Engineer: Which surface of the target does this minibinder cover? The target is thymidylate kinase from Eubacteriales.

Target sequence: MKNGKFITFEGTDGSGKTTQIKLLEEYLKNKGYEVVLSREPGGTKVSELIRDLILDPANTEIDPLTEMILYAASRAQHIAQIIKPSIEAGKIVICDRFVDSSYAYQGFGRGIDLRLIADVNRVAIDGISPDITFFLDIDPETAIKRRINATGADRIEQEKLDFHKRVYEGYKKMSLLFPDRIMTIDAEKPMDEISSQINEYIDTIL

Starting binder: RKLRKLSPEELDELQAEYDRLRAKFNRAFEKWDALFDDGTVTPEDTEEFRAVWKEANDLGDWMLENHEQFN

Predicted starting complex, target first:
């Protein structure tokens, strides 16, 4: 087992990932651990530039396969520069989204061949896998409402609810396929109850 | 221990195995996914697909670790 730990959070936007990540960071720091927070796509200067390229609405010509590979490229830089060195230094990395997002969004959401996603990302992740992944399970319609309330903007309305339902179902499928790594958390419970459950899981791997 | 270079015949066989496993994976996924969507998927169905996923990943992991044998 490596000195550090790699923890990932997954779920649709509006599932409360950001809040729970901050609560877990506080918990681990209070126990004396060094914690690195990060996110994907992003986490490094190069990875954030790739994020900007992917997310710029003016880049309407990006092919779905290109998009998947760009996410993997962002991930490869993030692994090399942040995740792997931090884990090797004995730190706990908490990352908002990782390879499971590629399966959920590009695979189940967009229909890209899961085998292809796995093969491309095998190179990008350089042997690094999360020690534990928390899937924050919330109904897609409820998640959309939470996101709207948190941002004060109605930007999610431009996306089809059907896509977000496929992504949600994709996460449920992934959790069934990787039950030893992906822990499903009922994200409709009170935030401190969710945090306590996450802390209990984390305590078993420290 | 250093791995030897694969012969052209061995490379063809490896490519054929990769292609077969990818097809097997895609068939297993389509079957499993349909059962999940219909609400009829069983734990046995899930373990069958997980085994195929592991088999395909094991070959992929091996190929990545041993790519220097490929010309």

Analyst: The binder's two helices lie across a hydrophobic patch that includes target F108, L114, L176, L177 and F178, bordered by charged residues such as R115, D119, R122 and K173. All structures and effects here are computed predictions, plausible but unverified by experiment.

Engineer: The first step makes F36→W and L64→D in the binder. Is binding tightened or loosened?

Analyst: Seemingly neither, by the prediction. W36 keeps the contacts with target K173 and L176, adds K172 and hydrogen-bonds to E169. D64 trades packing against target R122 and V123 for a salt bridge to R122, while binder D37 and N57 each lose a polar contact. Gains and losses may cancel. The starting binder remains the parent sequence, on which the next mutations are made.

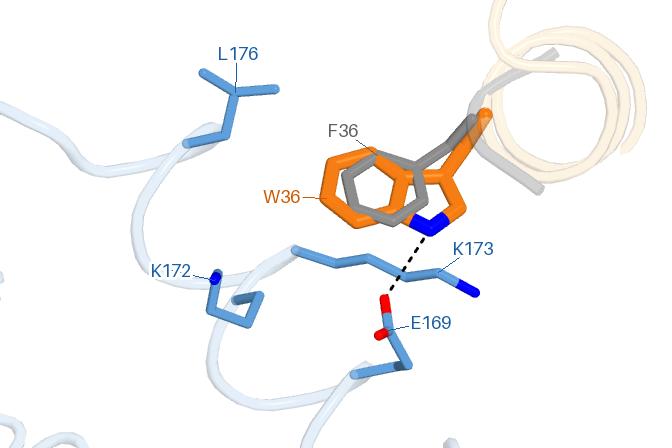
F36→W, with the old side chain gray, the new one orange, and target E169, K172, K173 and L176 blue. Dashes in these pictures mark polar contacts in a single prediction; a bond that most other predictions lack is treated as absent in the text.

Engineer: Do D33→Y and A56→I together weaken or strengthen the grip?

Analyst: They weaken the predicted grip greatly. In the parent, D33 forms a salt bridge with target K173 and A56 rests against target R115. The variant cannot be placed reliably, so the two effects cannot be separated.

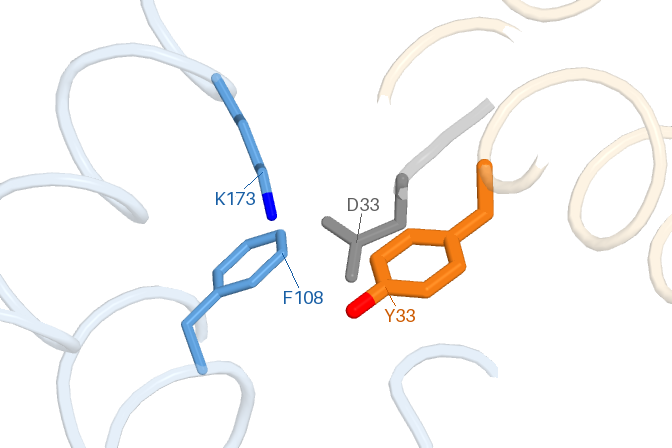
D33→Y beside target F108 and K173.

Engineer: What is the net effect of R50→Y?

Analyst: A large net loss in predicted binding. Arginine hydrogen-bonds to the backbone of target L177 and lies against L177 and P179. Tyrosine meets only target F178, and binder W53 loses target L114. The ring probably cannot reproduce arginine's backbone bond.

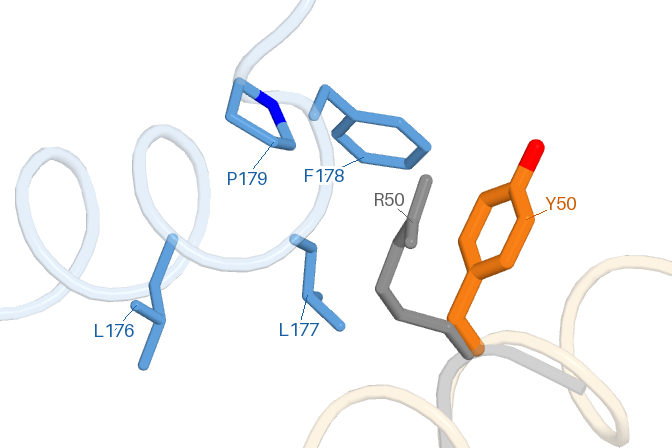
R50→Y with target L176, L177, F178 and P179.

Engineer: Estimate whether L64→Y improves, impairs or maintains binding.

Analyst: It likely improves it, according to the model. Tyrosine keeps leucine's packing against target R122 and V123 and adds a hydrogen bond to target D126. Unlike the earlier aspartate, it gains a polar partner without giving up packing, which may explain the benefit. Y64 enters the parent sequence.

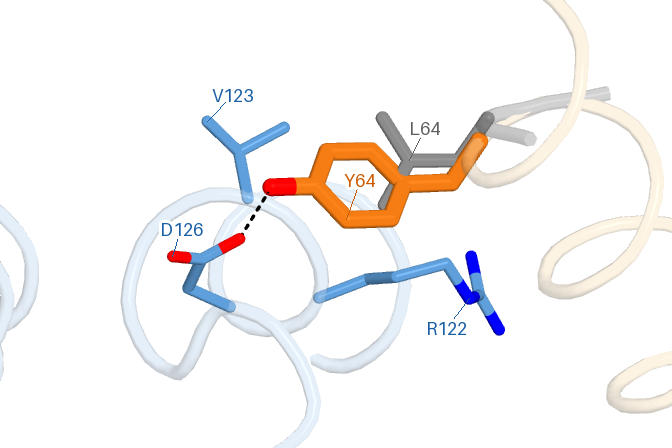
L64→Y with target R122, V123 and D126.

Engineer: In which direction do F25→W and W53→M push binding?

Analyst: Downward, in the prediction. W25 touches target L114 and R115 just as phenylalanine does. M53 keeps target L177 and F178 but lacks tryptophan's reach to Y103 and L114. Either that lost packing or the extra bulk at binder position 25 could be responsible.

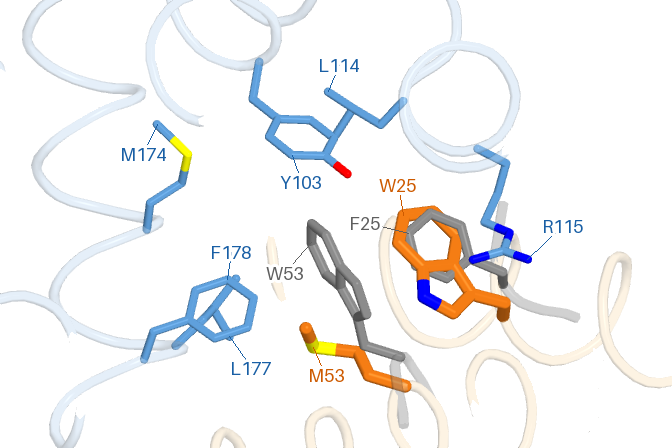
W53→M and F25→W among target Y103, L114, R115, L177 and F178.

Engineer: True or false: with Y18→L and F25→L, the binder no longer binds as well as the parent sequence.

Analyst: True, it is expected to bind far less well, and no dependable bound arrangement emerges. Leucine cannot make Y18's hydrogen bond to target D119, and may cover target L114 and R115 less well than F25's ring. Either change could matter.

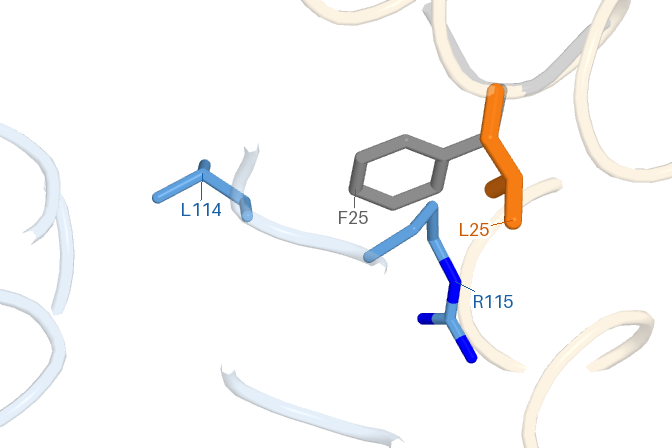
F25→L, laid onto the parent's pose, near target L114 and R115.

Engineer: With F25→R alone, is binding tightened or loosened?

Analyst: Much loosened, by the look of the model, which finds no convincing placement. A positive charge replaces the ring beside hydrophobic L114 and positive R115 of the target, and plausibly suits neither.

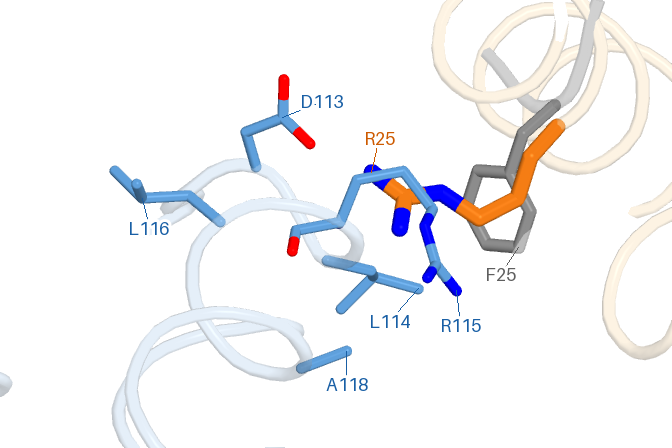
F25→R, overlaid on the parent's pose, with target D113, L114 and R115.

Engineer: Does F25→Y weaken or strengthen the grip?

Analyst: It sharply weakens the computed grip. Tyrosine keeps target R115 but loses L114. Binder W53 also loses target L177, and binder N57 its hydrogen bond to R115. Only a hydroxyl is added, so the site seems to have little tolerance for extra length or polarity.

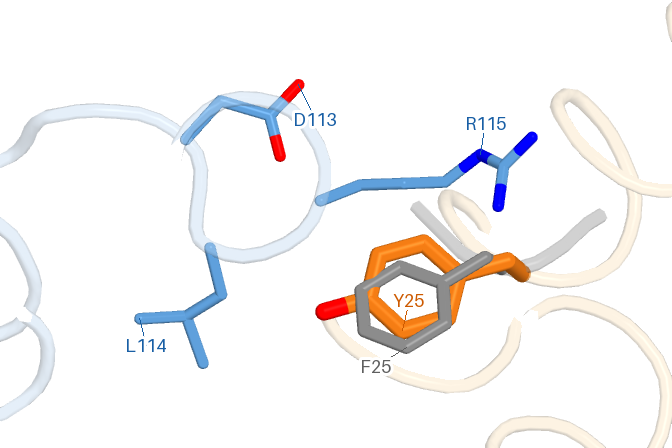
F25→Y beside target D113, L114 and R115.

Engineer: What is the net effect of altering the parent sequence with W53→I and A56→I?

Analyst: A net gain in predicted binding, and both mutations carry forward. I53 keeps target L177 and F178 while giving up Y103 and L114. I56 contacts target R115 as alanine does, and binder N57 loses its hydrogen bond to target R122.

These contacts do not explain the gain, though the larger side chain at 56 might fill space better. M53 has the same partners as I53 in a losing pair, and I56 also appears in a losing pair, so neither mutation can be credited alone.

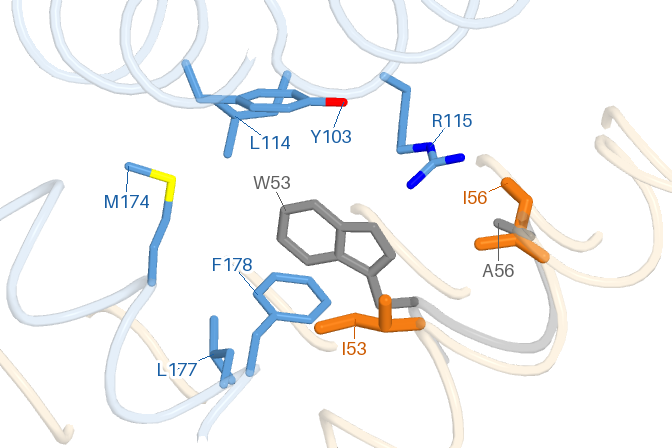
W53→I and A56→I among target Y103, L114, R115, L177 and F178.

Engineer: Estimate whether F49→Y with I56→Q improves, impairs or maintains binding.

Analyst: It likely impairs it severely, with no reliable complex predicted. In the parent, F49 rests on target L177 and I56 on target R115. Both mutations put polar groups where nonpolar side chains pack, a possible cost at either site.

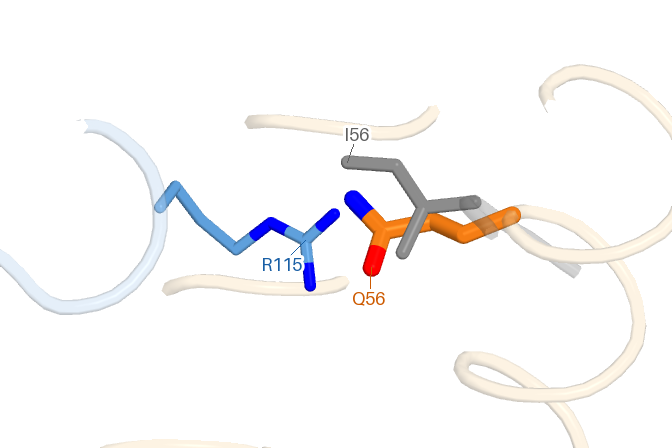
I56→Q, laid onto the parent's pose, next to target R115.

Engineer: In which direction does E68→K push binding?

Analyst: Upward, as modelled. Glutamate has no lasting contact with the target, whereas lysine forms a salt bridge with target D126. That apparently outweighs two like-charge approaches, binder K68 near target K84 and binder E65 near D126. K68 joins the parent sequence.

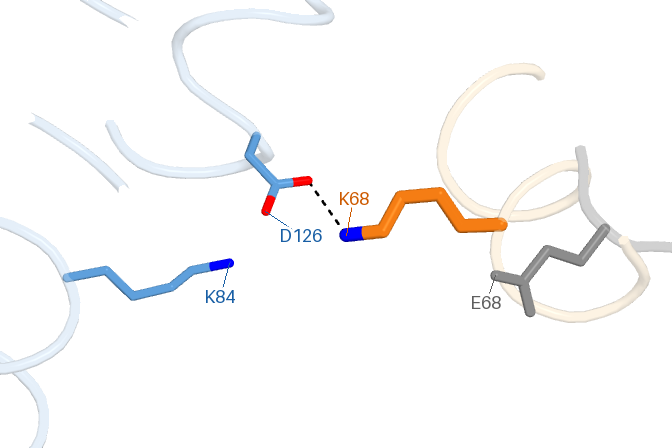
E68→K with target K84 and D126.

Engineer: True or false: with F29→Y, the binder falls short of the parent sequence.

Analyst: True, predicted binding is far weaker. Phenylalanine lies against target F108 and L114, but tyrosine retains only L114, and binder Y18 loses its packing against target D119. The hydroxyl is probably poorly accommodated on this hydrophobic patch.

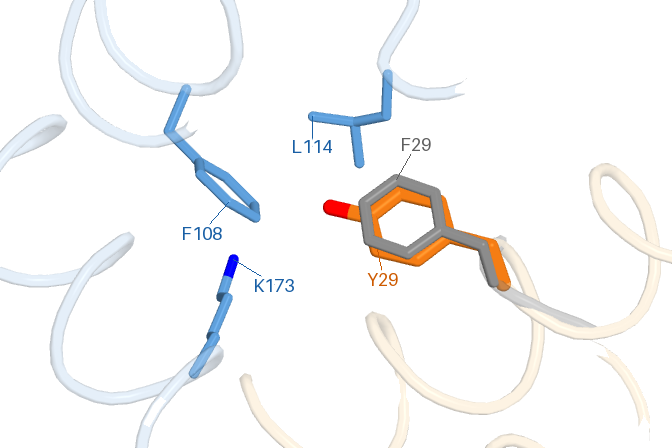
F29→Y near target F108, L114 and K173.

Engineer: The next step is W32→Q. Is binding tightened or loosened?

Analyst: Greatly loosened, going by the prediction. Tryptophan spans target K173, L176 and L177, while the glutamine variant has no trustworthy bound position. A smaller, polar side chain presumably cannot replace that broad ring surface.

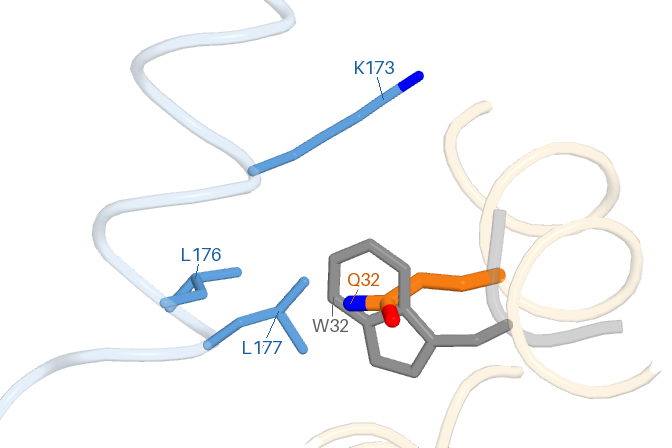
W32→Q, overlaid on the parent's pose, with target K173, L176 and L177.

Engineer: Do R50→P and Y64→N weaken or strengthen the grip?

Analyst: They weaken the modelled grip drastically, leaving the binder's placement uncertain. Proline cannot supply R50's hydrogen bond to the backbone of target L177 and may distort the second helix. Asparagine is probably too short to match Y64's contacts with target R122, V123 and D126. Their separate costs are unknown.

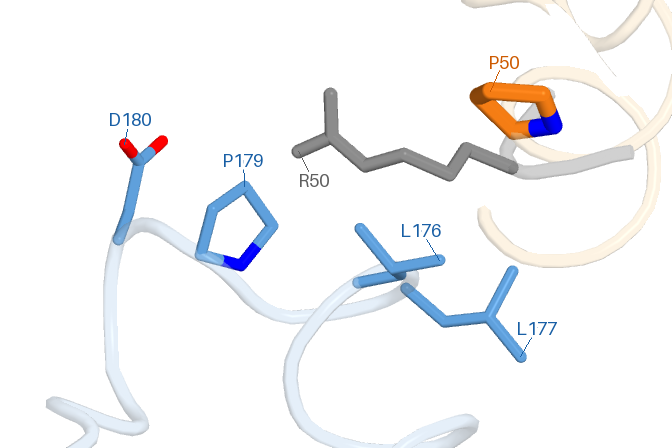
R50→P, laid onto the parent's pose, near target L176, L177, P179 and D180.

Engineer: What is the net effect of N26→D with R50→L?

Analyst: A large net loss in computed binding. N26 only grazes target D113 and R115, and D26 has no stable partner. L50 touches target L177 and F178 but lacks arginine's backbone bond, while binder I53 loses both of those residues and binder Y18 its packing against target D119. This fits a need for arginine at 50, although D26 may contribute.

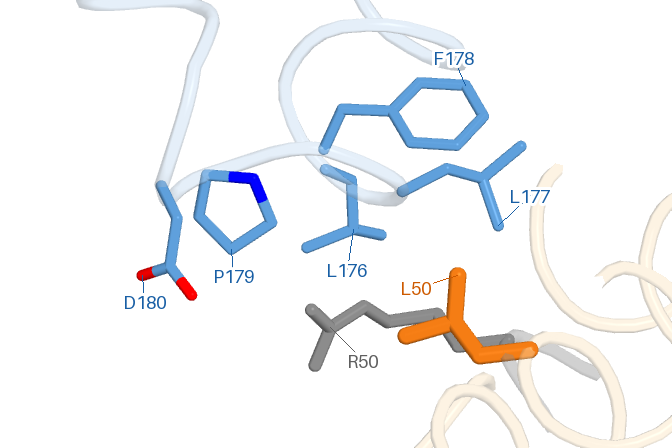
R50→L among target L176, L177, F178, P179 and D180.

Engineer: Estimate whether N57→Y improves, impairs or maintains binding.

Analyst: It likely impairs it, in the model. Asparagine hydrogen-bonds to target R115, whereas tyrosine leans on target F178. The new packing apparently does not repay the lost bond.

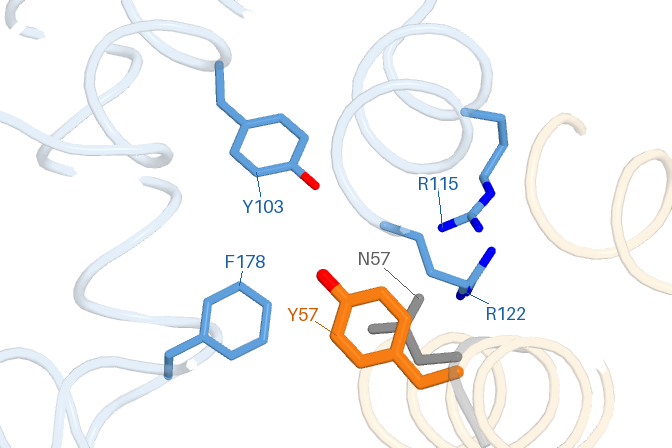
N57→Y with target Y103, R115, R122 and F178.

Engineer: Which design ranks best overall?

Analyst: The one carrying W53→I, A56→I, L64→Y and E68→K. It is predicted to bind far better than the starting binder, with a confidently modelled interface.

Final sequence: RKLRKLSPEELDELQAEYDRLRAKFNRAFEKWDALFDDGTVTPEDTEEFRAVIKEINDLGDWMYENHKQFN

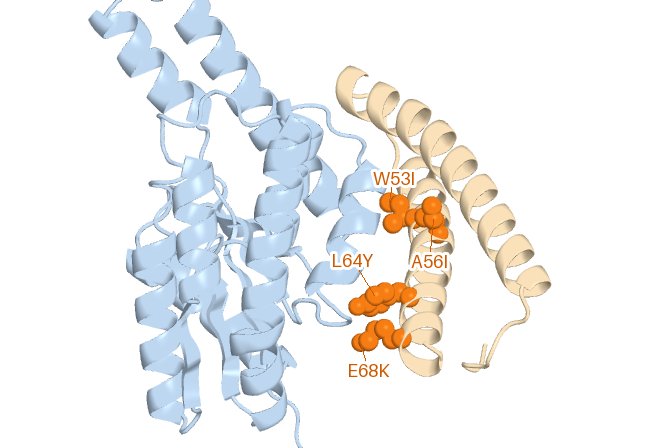
The whole final complex, with the target pale blue, the binder pale orange, and side chains that differ from the start as orange spheres.

Engineer: What does this target want from a binder?

Analyst: On the binder's first helix, the predictions favor phenylalanine at 25 and 29, by target R115, L114 and F108, and tryptophan at 32, across target K173, L176 and L177. Around them, the best design keeps Y18 bonded to target D119, and D33 and D37 paired with target K173, though no step isolates those three.

On the second helix, they favor arginine at 50 for the backbone of target L177, asparagine at 57 for target R115, and isoleucines at 53 and 56, taken as a pair, packing against target L177, F178 and R115. Tyrosine at 64 and lysine at 68 each improve predicted binding, and both engage target D126.

They disfavor charge at binder position 25, even one added hydroxyl at 25 or 29, a smaller polar residue at 32, and trading the hydrogen bonds at 50 or 57 for packing alone.